# Reshaping a nanobody against the tryptophan synthase alpha chain

Our target is the tryptophan synthase alpha chain from Ignavibacteriota: MSYISNYIDTLNKNNRKALSIFLTAGFPNKTNFVDLAKSVLDSGADMIELGIPFSDPLADGPIIQATSKLALDAGVTSKDVLGYAEQISEHSNKPIVLMGYANPIKKYGIENFLRDAANAGAKGLIVPDVPLEEYDSFFNNEIVSQSERSQGLDVILLTTPTSSEERIKQIDKKSSGFVYCVSITGTTGVKDSFDDSTTDNLKRTYSLIQKNKMLIGFGISKPEDVKRFAPFCDGVIVGSRVMKSLLNGEERKETLKIIEQLSEACEL

Our starting binder is this nanobody: EVQLVESGGGLVQAGGSLRLFCAASGFTVSDNFIAWLRQAPGKRREWVALISISGTTYYADSVKDRFTISRDNAKNTVSLQMNSLKPEDTAIYFCARLDADEPPLWGQGTQVTVSS

Modelled complex:
């Protein structure tokens, strides 16, 4: 069982759904980013995701796209993000997950990136533009295979609401740590509706994911949203709400209060 | 009707200035993140400047210190003052309302052409 799976399982057995907070690495600025990330973990996040800034983050919403561009303009590199992960891991044993896109990782050198990420203390990696069919060519590496023994890196794959039963089972088999459940239906007012078809789809997906934990990465901006999704997942990933607070120039304590409130809602 | 309408584009010589306007109807600009983006021929749309709900401003490095985004709440508009224009600033400029959970609301765009 992977390190991240064991960690989430322990939380769930103590009547808590996992709270993962996404931050665009190096935003609002390089100098203060690590201290911000440490504070996010200390305020109730169970895990942290560091987004490697990229020019075409097509899997991300418009707020995260804006923060990614700002971080790129400030000169944040993949090497910087690995350095941030190292500093954060010196502070906390809570899992660090890196989120990056295929081209920057290829430019860094895939084998070198996987090794350096693991050595920096990252426990997981999400590469949303590497689909299941490209998994072996991208991730056939000892660092990834070690995740079965709670070492190396978990590679986390994504499901969508339209994924077939067979597709979900294949994703679960290849994924490690958790499966990231994203929503394509978010293009049509998902914020205002949590209808029966969404509930049925989540229940079905959850029943099919047997190897991994399942985290939902959509539709969550308030504690009420966490409570609505809690019956259908092992945890939640929150990015846009936190990044919106930072982009609005809100003081750190106000941003951390959002995290505290979301964390309280994760208790069952 | 909820919309954004850009104006103020045109032809200008390098080193010149233009001011673009983005007029909102059906919503209040000060309650929203408003951005300017641009698309040069054959290139992807890139963000240029952003003003947050609290009034904090952000700029792409390529336009920093030359462009200024501002908001006029009485007129319900956002503007982009563009100084020291360069030929590489030639593009269609769009304003957009950004939201965390919904697709952006786009205007139709206004052409800016900077001649050498």
């Amino acid at each position: 069982m992977s390190y991240i799976s064991n960690y989430i399982d322990t939380l769930n057995k103590n009547n808590r759904k996992a709270l993962s907070i996404f931050l665009t690495a190096g935003f609002p600025n390089k100098t203060n980013f690590v201290d911000l990330a440490k504070s996010v973990l200390d305020s109730g996040a169970d895990m942290i995701e560091l987004g490697i800034p990229f020019s075409d983050p097509l899997a991300d919403g418009p707020i995260i796209q804006a923060t990614s561009k700002l971080a790129l303009d400030a000169g944040v590199t993949s090497k910087d993000v690995l350095g941030y992960a190292e500093q954060i891991s010196e502070h906390s044993n809570k899992p660090i997950v890196l989120m990056g896109y295929a081209n920057p990782i290829k430019k860094y050198g895939i084998e070198n990136f996987l090794r350096d990420a693991a050595n920096a203390g990252a426990k997981g990696l999400i590469v949303p533009d590497v689909p299941l069919e490209e998994y072996d060519s991208f991730f056939n590496n000892e660092i990834v295979s070690q995740s079965e023994r709670s070492q190396g890196l978990d590679v986390i794959l994504l499901t969508t609401p339209t994924s077939s039963e067979e597709r979900i089972k294949q994703i679960d088999k290849k994924s490690s740590g958790f499966v990231y459940c994203v929503s394509i239906t978010g293009t049509t007012g998902v914020k205002d509706s949590f209808d029966d078809s969404t509930t049925d789809n989540l229940k079905r997906t959850y029943s099919l994911i047997q190897k991994n934990k399942m985290l939902i990465g959509f539709g969550i901006s308030k504690p009420e949203d966490v409570k609505r999704f809690a019956p259908f997942c092992d945890g939640v990933i929150v990015g846009s709400r936190v990044m919106k607070s930072l982009l609005n120039g809100e003081e750190r304590k106000e941003t951390l209060k959002i995290i505290e409130q979301l964390s309280e809602a994760c208790e069952l | 009707e909820v919309q954004l309408v850009e104006s103020g584009g045109g032809l200008v010589q390098a080193g010149g200035s233009l001011r673009l306007f983005c007029a909102a109807s059906g919503f209040t600009v000060s309650d929203n993140f408003i951005a300017w983006l641009r698309q040069a021929p054959g290139k992807r749309r890139e963000w240029v400047a952003l003003i947050s709900i609290s009034g904090t401003t952000y700029y792409a490095d390529s336009v920093k210190d030359r462009f200024t985004i501002s908001r006029d709440n009485a007129k319900n508009t956002v503007s982009l003052q563009m100084n020291s224009l360069k030929p590489e600033d030639t593009a269609i400029y769009f304003c957009a309302r950004l939201d965390a959970d919904e697709p952006p609301l786009w205007g139709q765009g206004t052409q800016v052409t900077v001649s050498s």

The site includes a helical stretch of the target around Pro62 to Asp73 and another around Lys244 to Asn248. At the outset, the binder's CDR1 and CDR2 gather around target Leu247 and Asn248, its framework Trp47 lies against Lys69 and Leu70, and its CDR3 reaches Pro62, Lys191 and Ser240. Numbering runs sequentially along each chain rather than following an antibody scheme.

Every structure here, and every verdict on whether binding rises, falls or holds, comes from computation rather than measurement. Each trial alters the running best and is compared with it.

## Trial 1: Phe33→Tyr

We begin in CDR1, where binder Phe33 rests against target Lys244, Leu247 and Asn248. Phe33→Tyr adds a hydroxyl to the ring. The result is a large predicted loss, and the variant cannot be placed reliably on the target. Perhaps this spot has neither room nor a partner for a polar tip.

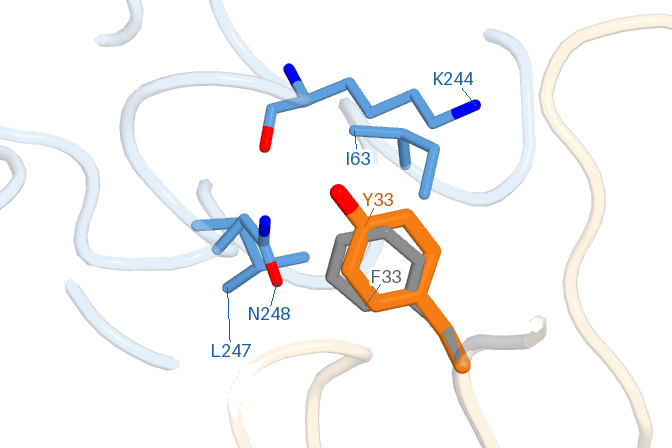
Phe33→Tyr is laid onto the earlier pose near target Ile63, Lys244, Leu247 and Asn248, with the old side chain gray, the new one orange and target residues blue. These views use one predicted model apiece and draw its polar contacts as dashes; the discussion ignores those that don't recur across predictions.

## Trial 2: Ser52→Asn

In CDR2, binder Ser52 nestles against target Asn248 and hydrogen-bonds to it. Ser52→Asn supplies a longer polar side chain. Predicted affinity decreases sharply, and no trustworthy pose emerges. An amide can form hydrogen bonds too, so the likely problem is fit: it reaches farther than serine's hydroxyl.

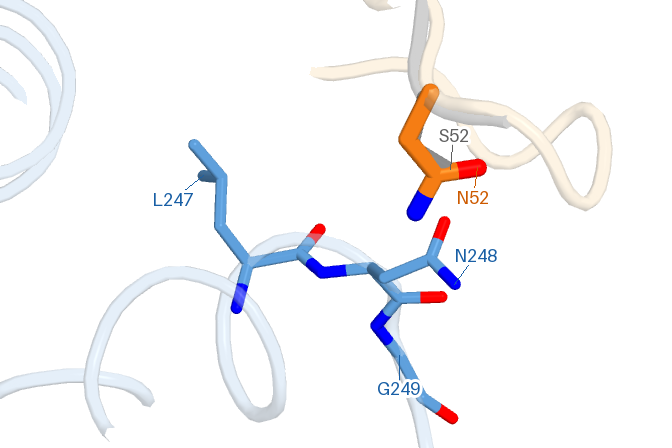
Ser52→Asn is laid onto the earlier pose beside target Leu247, Asn248 and Gly249.

## Trial 3: Phe33→Glu

Phe33→Glu puts an acid in place of the binder ring that touches target Lys244, Leu247 and Asn248. This is predicted to be very harmful, and the placement becomes uncertain. Any attraction to the lysine apparently cannot repay the loss of a nonpolar surface beside the leucine. Like tyrosine, glutamate brings polarity where a plain ring seems preferred.

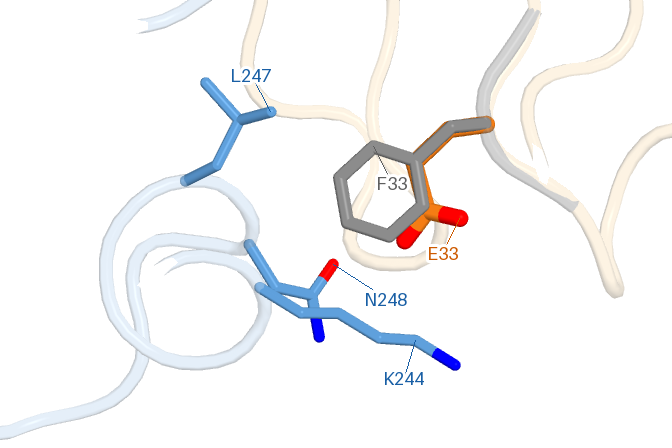
Phe33→Glu is laid onto the earlier pose beside target Lys244, Leu247 and Asn248.

## Trial 4: Ser54→Gln

Binder Ser54, in CDR2, hydrogen-bonds to target Asn248 through its own backbone and also bonds to that residue's backbone. With Ser54→Gln, predicted binding is essentially unchanged. Glutamine keeps the first bond and trades the second for contact with Asn248, which may even things out. We keep serine.

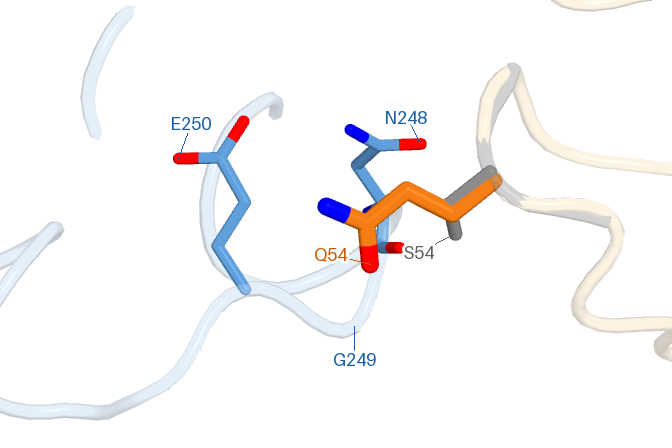
Ser54→Gln is shown with target Asn248, Gly249 and Glu250.

## Trial 5: Thr56→Ser

Binder Thr56, also in CDR2, only grazes target Asn248 and Gly249. Thr56→Ser removes a methyl group. Predicted binding is much weaker, with no dependable pose. Such light contacts do not explain so large an effect, though threonine's branching might help hold the loop in shape.

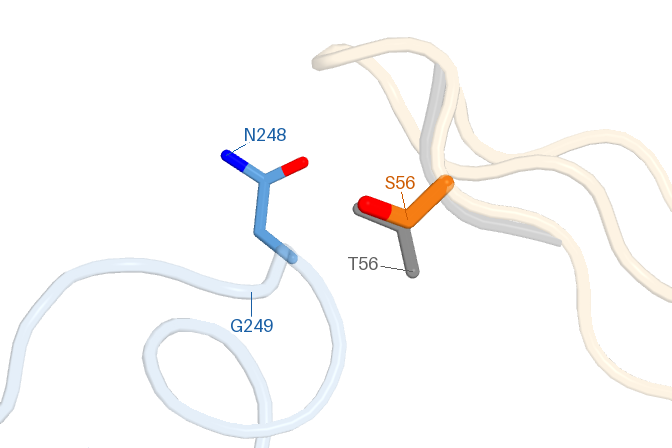
Thr56→Ser is laid onto the earlier pose next to target Asn248 and Gly249.

## Trial 6: Ser52→Lys

Ser52→Lys replaces the binder hydroxyl bonded to target Asn248 with a long, positively charged chain. A large predicted loss follows, and the model finds no convincing arrangement. Asparagine and lysine differ in charge but both exceed serine in size, which suggests that space is tight here.

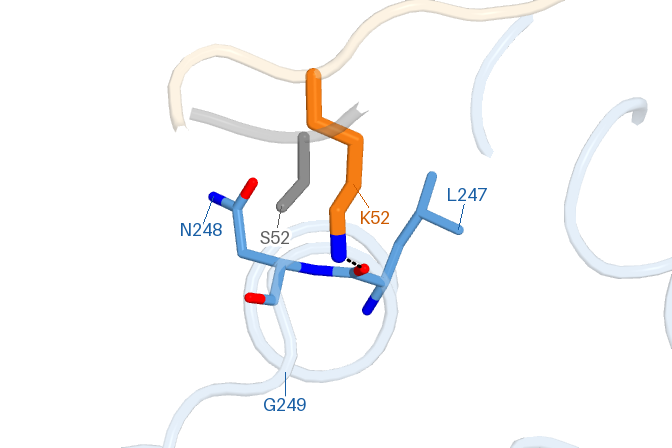
Ser52→Lys is shown near target Leu247, Asn248 and Gly249.

## Trial 7: Tyr59→Asn

Binder Tyr59, at the end of CDR2, brushes target Leu70 and Asp73. Tyr59→Asn swaps its ring for a small amide. The substitution is predicted to be harmless, though no improvement. Asparagine makes no lasting contact with the target, so the ring probably contributes little directly. The starting design remains the running best.

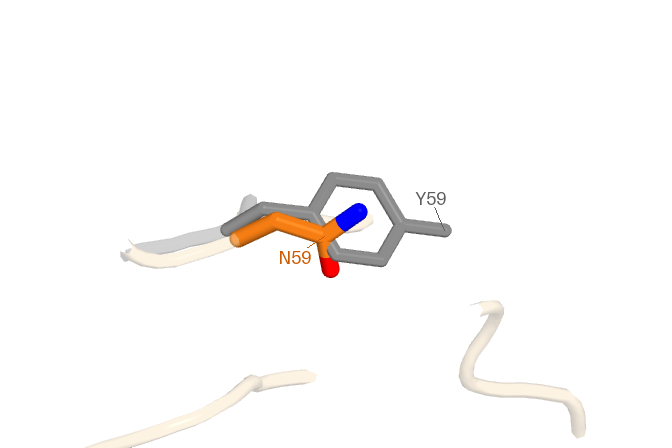
Tyr59→Asn is shown with no target residue near enough to draw.

## Trial 8: Glu102→Lys + Pro104→Ala

Now we move to CDR3, where binder Glu102 skims target Pro62 and binder Pro104 sits against it. Glu102→Lys + Pro104→Ala reverses a charge and removes a backbone constraint. Together they bring a large predicted gain, and both enter the running best.

The pose shifts. Lys102 forms a salt bridge with target Asp192 and touches Ser193 and Phe194, while Ala104 still meets Pro62. Binder Trp47 and Ala60 gain contact with target Ala66 and Lys69, respectively, although binder Asp61 comes near the like-charged Asp73. Charge pairing and a freer loop are both plausible reasons, and we cannot divide the credit.

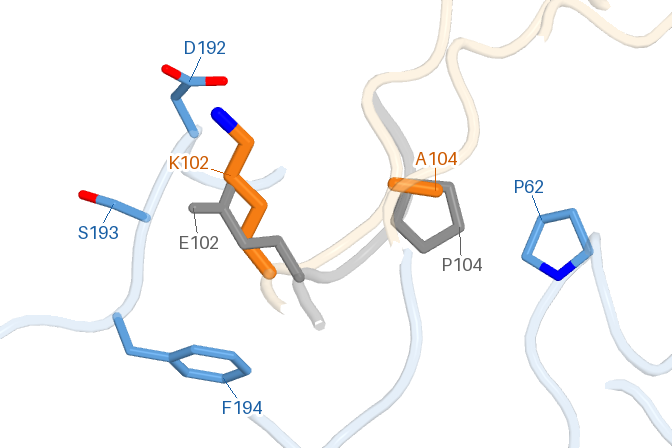
Glu102→Lys + Pro104→Ala is shown with target Pro62, Asp192, Ser193 and Phe194, the old binder laid onto the new pose.

## Trial 9: Leu105→Gln

Binder Leu105, in CDR3, lightly touches target Val190. Leu105→Gln makes it polar. Predicted affinity decreases. Glutamine only skims Val190, Lys191 and Asp192, while binder Trp47, Ala60 and Asp61 lose interactions with target Leu70, Lys69 and Asp73. Leucine may help position the loop, and with it the binder.

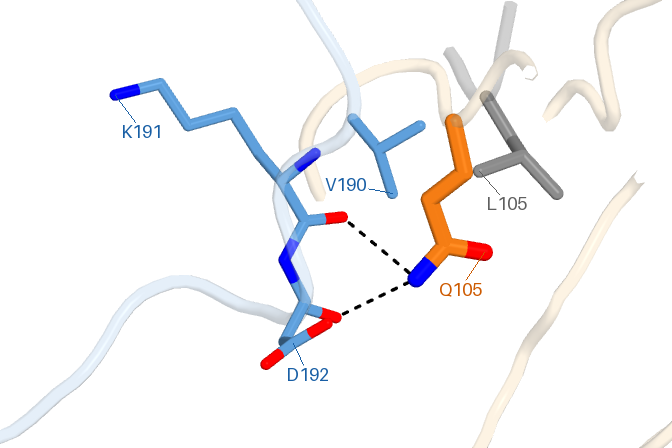
Leu105→Gln is shown beside target Val190, Lys191 and Asp192.

## Trial 10: Leu105→Ile

Leu105→Ile keeps the binder side chain near target Val190 hydrophobic but moves its branch closer to the backbone. Predicted binding is far weaker, and the pose is unreliable. Since this fares worse than glutamine, hydrophobicity alone seems insufficient. Branching next to the backbone, which leucine and glutamine both lack, may distort CDR3.

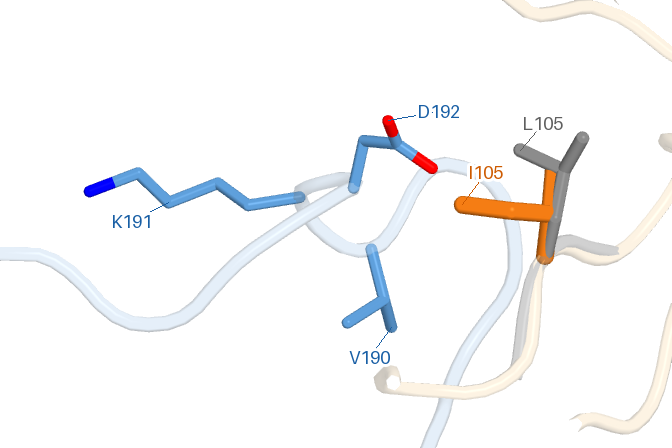
Leu105→Ile is laid onto the earlier pose near target Val190, Lys191 and Asp192.

## Trial 11: Leu50→Tyr

Binder Leu50, in CDR2, now makes only glancing contact with target Ala66 and Leu247. Leu50→Tyr introduces a large aromatic side chain. It is predicted to be strongly harmful, leaving no credible pose. Light contact need not mean spare room, and the rigid ring may crowd the interface.

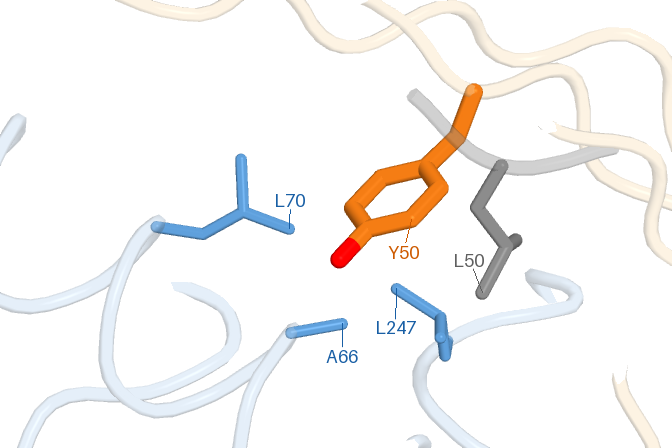
Leu50→Tyr is shown with target Ala66, Leu70 and Leu247.

## Trial 12: Ala100→Asp

In CDR3, binder Ala100 lies against target Ser240 and Arg241. Ala100→Asp adds a short acidic group. Predicted affinity increases, and this becomes the running best.

Asp100 hydrogen-bonds to Ser240, and the pose shifts. Binder Phe33 gains target Ile63, while binder Ala35 and Trp47 settle against target Pro62. The interactions with target Leu70, Lys69 and Asp73 lost in trial 9 disappear here too, so they cannot be decisive alone. The new bond and nonpolar packing plausibly outweigh them.

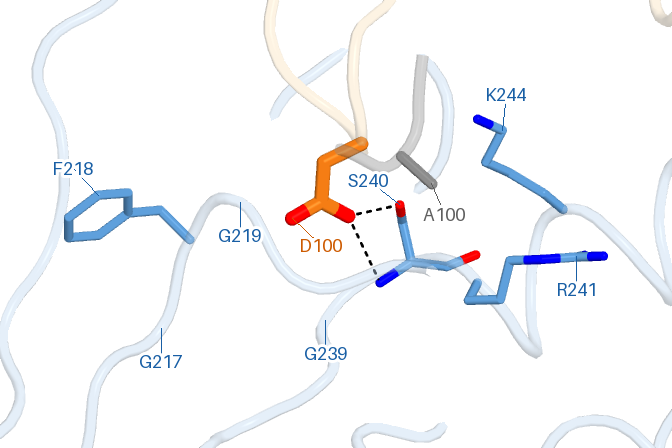
Ala100→Asp is shown among target residues including Phe218, Ser240, Arg241 and Lys244.

## Trial 13: Ser54→Thr + Tyr59→His

Binder Ser54 now bonds to target Asn248 through both backbone and side chain, while binder Tyr59 grazes target Lys69. Ser54→Thr + Tyr59→His changes both. The pair gives a predicted loss.

Thr54 still bonds to Asn248's backbone but loses the other hydrogen bonds, and His59 remains marginal. Binder Asp100 gains contact with target Phe218, while binder Lys102 loses a bond to target Ala59's backbone. The thinner bonding at Asn248 is a possible cause, but neither substitution is tested alone.

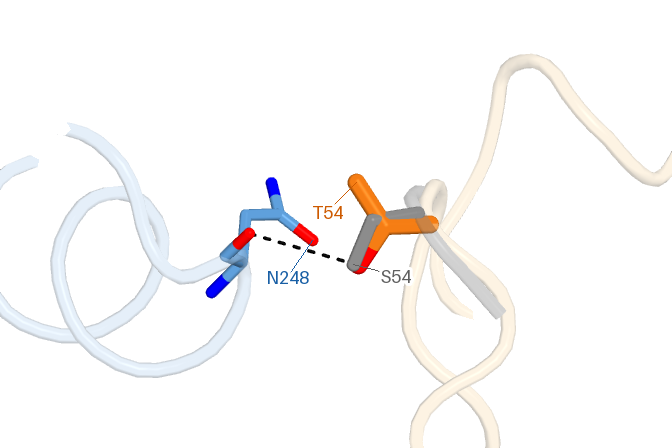
Ser54→Thr is shown with target Asn248.

## Trial 14: Thr56→Arg

Binder Thr56 at this point just reaches target Leu247. Thr56→Arg gives it a long, positively charged side chain. This is predicted to be helpful, and we carry it forward.

Arg56 lies along target Asn248 and Gly249, without a salt bridge. Binder Ser54 loses some packing against Asn248, Lys102 its bond to target Ala59, and Trp106 its contact with target Thr187. Given serine's earlier result, reach across this surface seems a better explanation than branching.

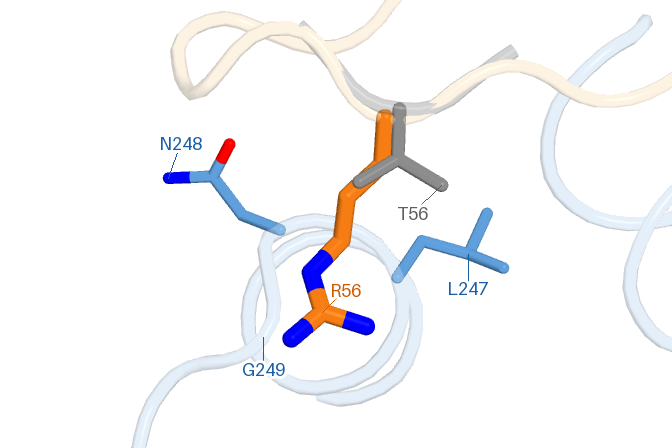
Thr56→Arg is shown beside target Leu247, Asn248 and Gly249.

## Trial 15: Tyr58→Trp

Binder Tyr58, in CDR2, contacts target Ala66, Leu70 and Leu247 and hydrogen-bonds to Leu247's backbone. Tyr58→Trp enlarges the ring system. Predicted binding is much weaker. Tryptophan keeps both leucines and the bond, but loses Ala66 as the pose shifts. Binder Leu50 and Asp61 also lose contact with target Pro62 and Lys69, respectively. The bulkier ring probably pushes the binder out of register.

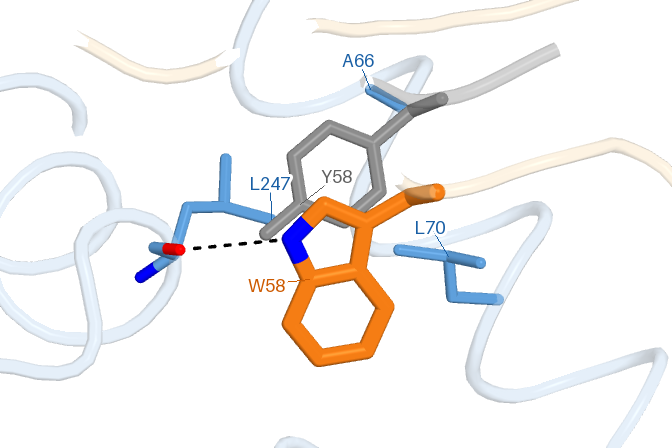
Tyr58→Trp is shown with target Ala66, Leu70 and Leu247.

## The final design

The overall best comes from trial 14 and carries Thr56→Arg + Ala100→Asp + Glu102→Lys + Pro104→Ala: EVQLVESGGGLVQAGGSLRLFCAASGFTVSDNFIAWLRQAPGKRREWVALISISGRTYYADSVKDRFTISRDNAKNTVSLQMNSLKPEDTAIYFCARLDDDKPALWGQGTQVTVSS

Its predicted binding is far stronger than the starting design's, and its interface is modelled with confidence. Some contacts have moved along the way. Binder Lys102 now bonds to target Ser183's backbone rather than pairing with Asp192, and Asp100's bond to Ser240 no longer appears, so our explanations for those gains remain tentative.

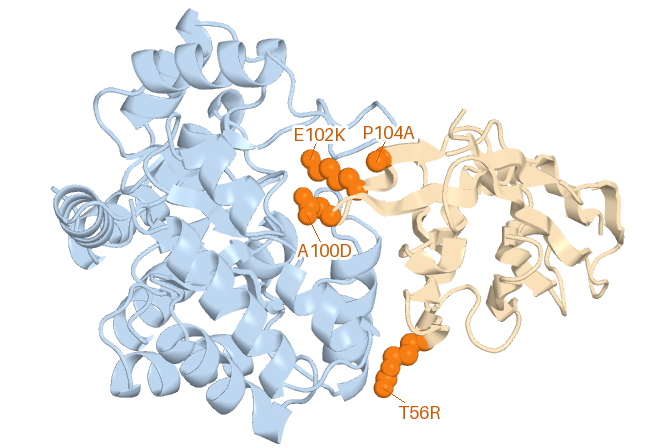
The final complex shows the target in pale blue and the binder in pale orange, with side chains that differ from the start as orange spheres.

## What this target wants

The predictions favor a close fit around target Leu247 and Asn248. On the binder, that means a nonpolar phenylalanine at 33, a small serine at 52, backbone hydrogen bonds from 53 and 54, a long arginine at 56, and tyrosine at 58. Glutamine at 54 and asparagine at 59 appear tolerable.

They also favor nonpolar cover for target Pro62 and Ile63, shared among binder Phe33, Ala35, Trp47, Leu50, Leu98 and Pro103. Binder Asp101 bonds to the backbone nearby, though it is never varied. Elsewhere in CDR3, the preferred set is aspartate at 100, lysine at 102 together with alanine at 104, and leucine at 105.

The predictions argue against polar groups at 33, larger side chains at 50, 52 and 58, a smaller one at 56, and either glutamine or isoleucine at 105. Even a conservative substitution can be costly here when it changes the shape.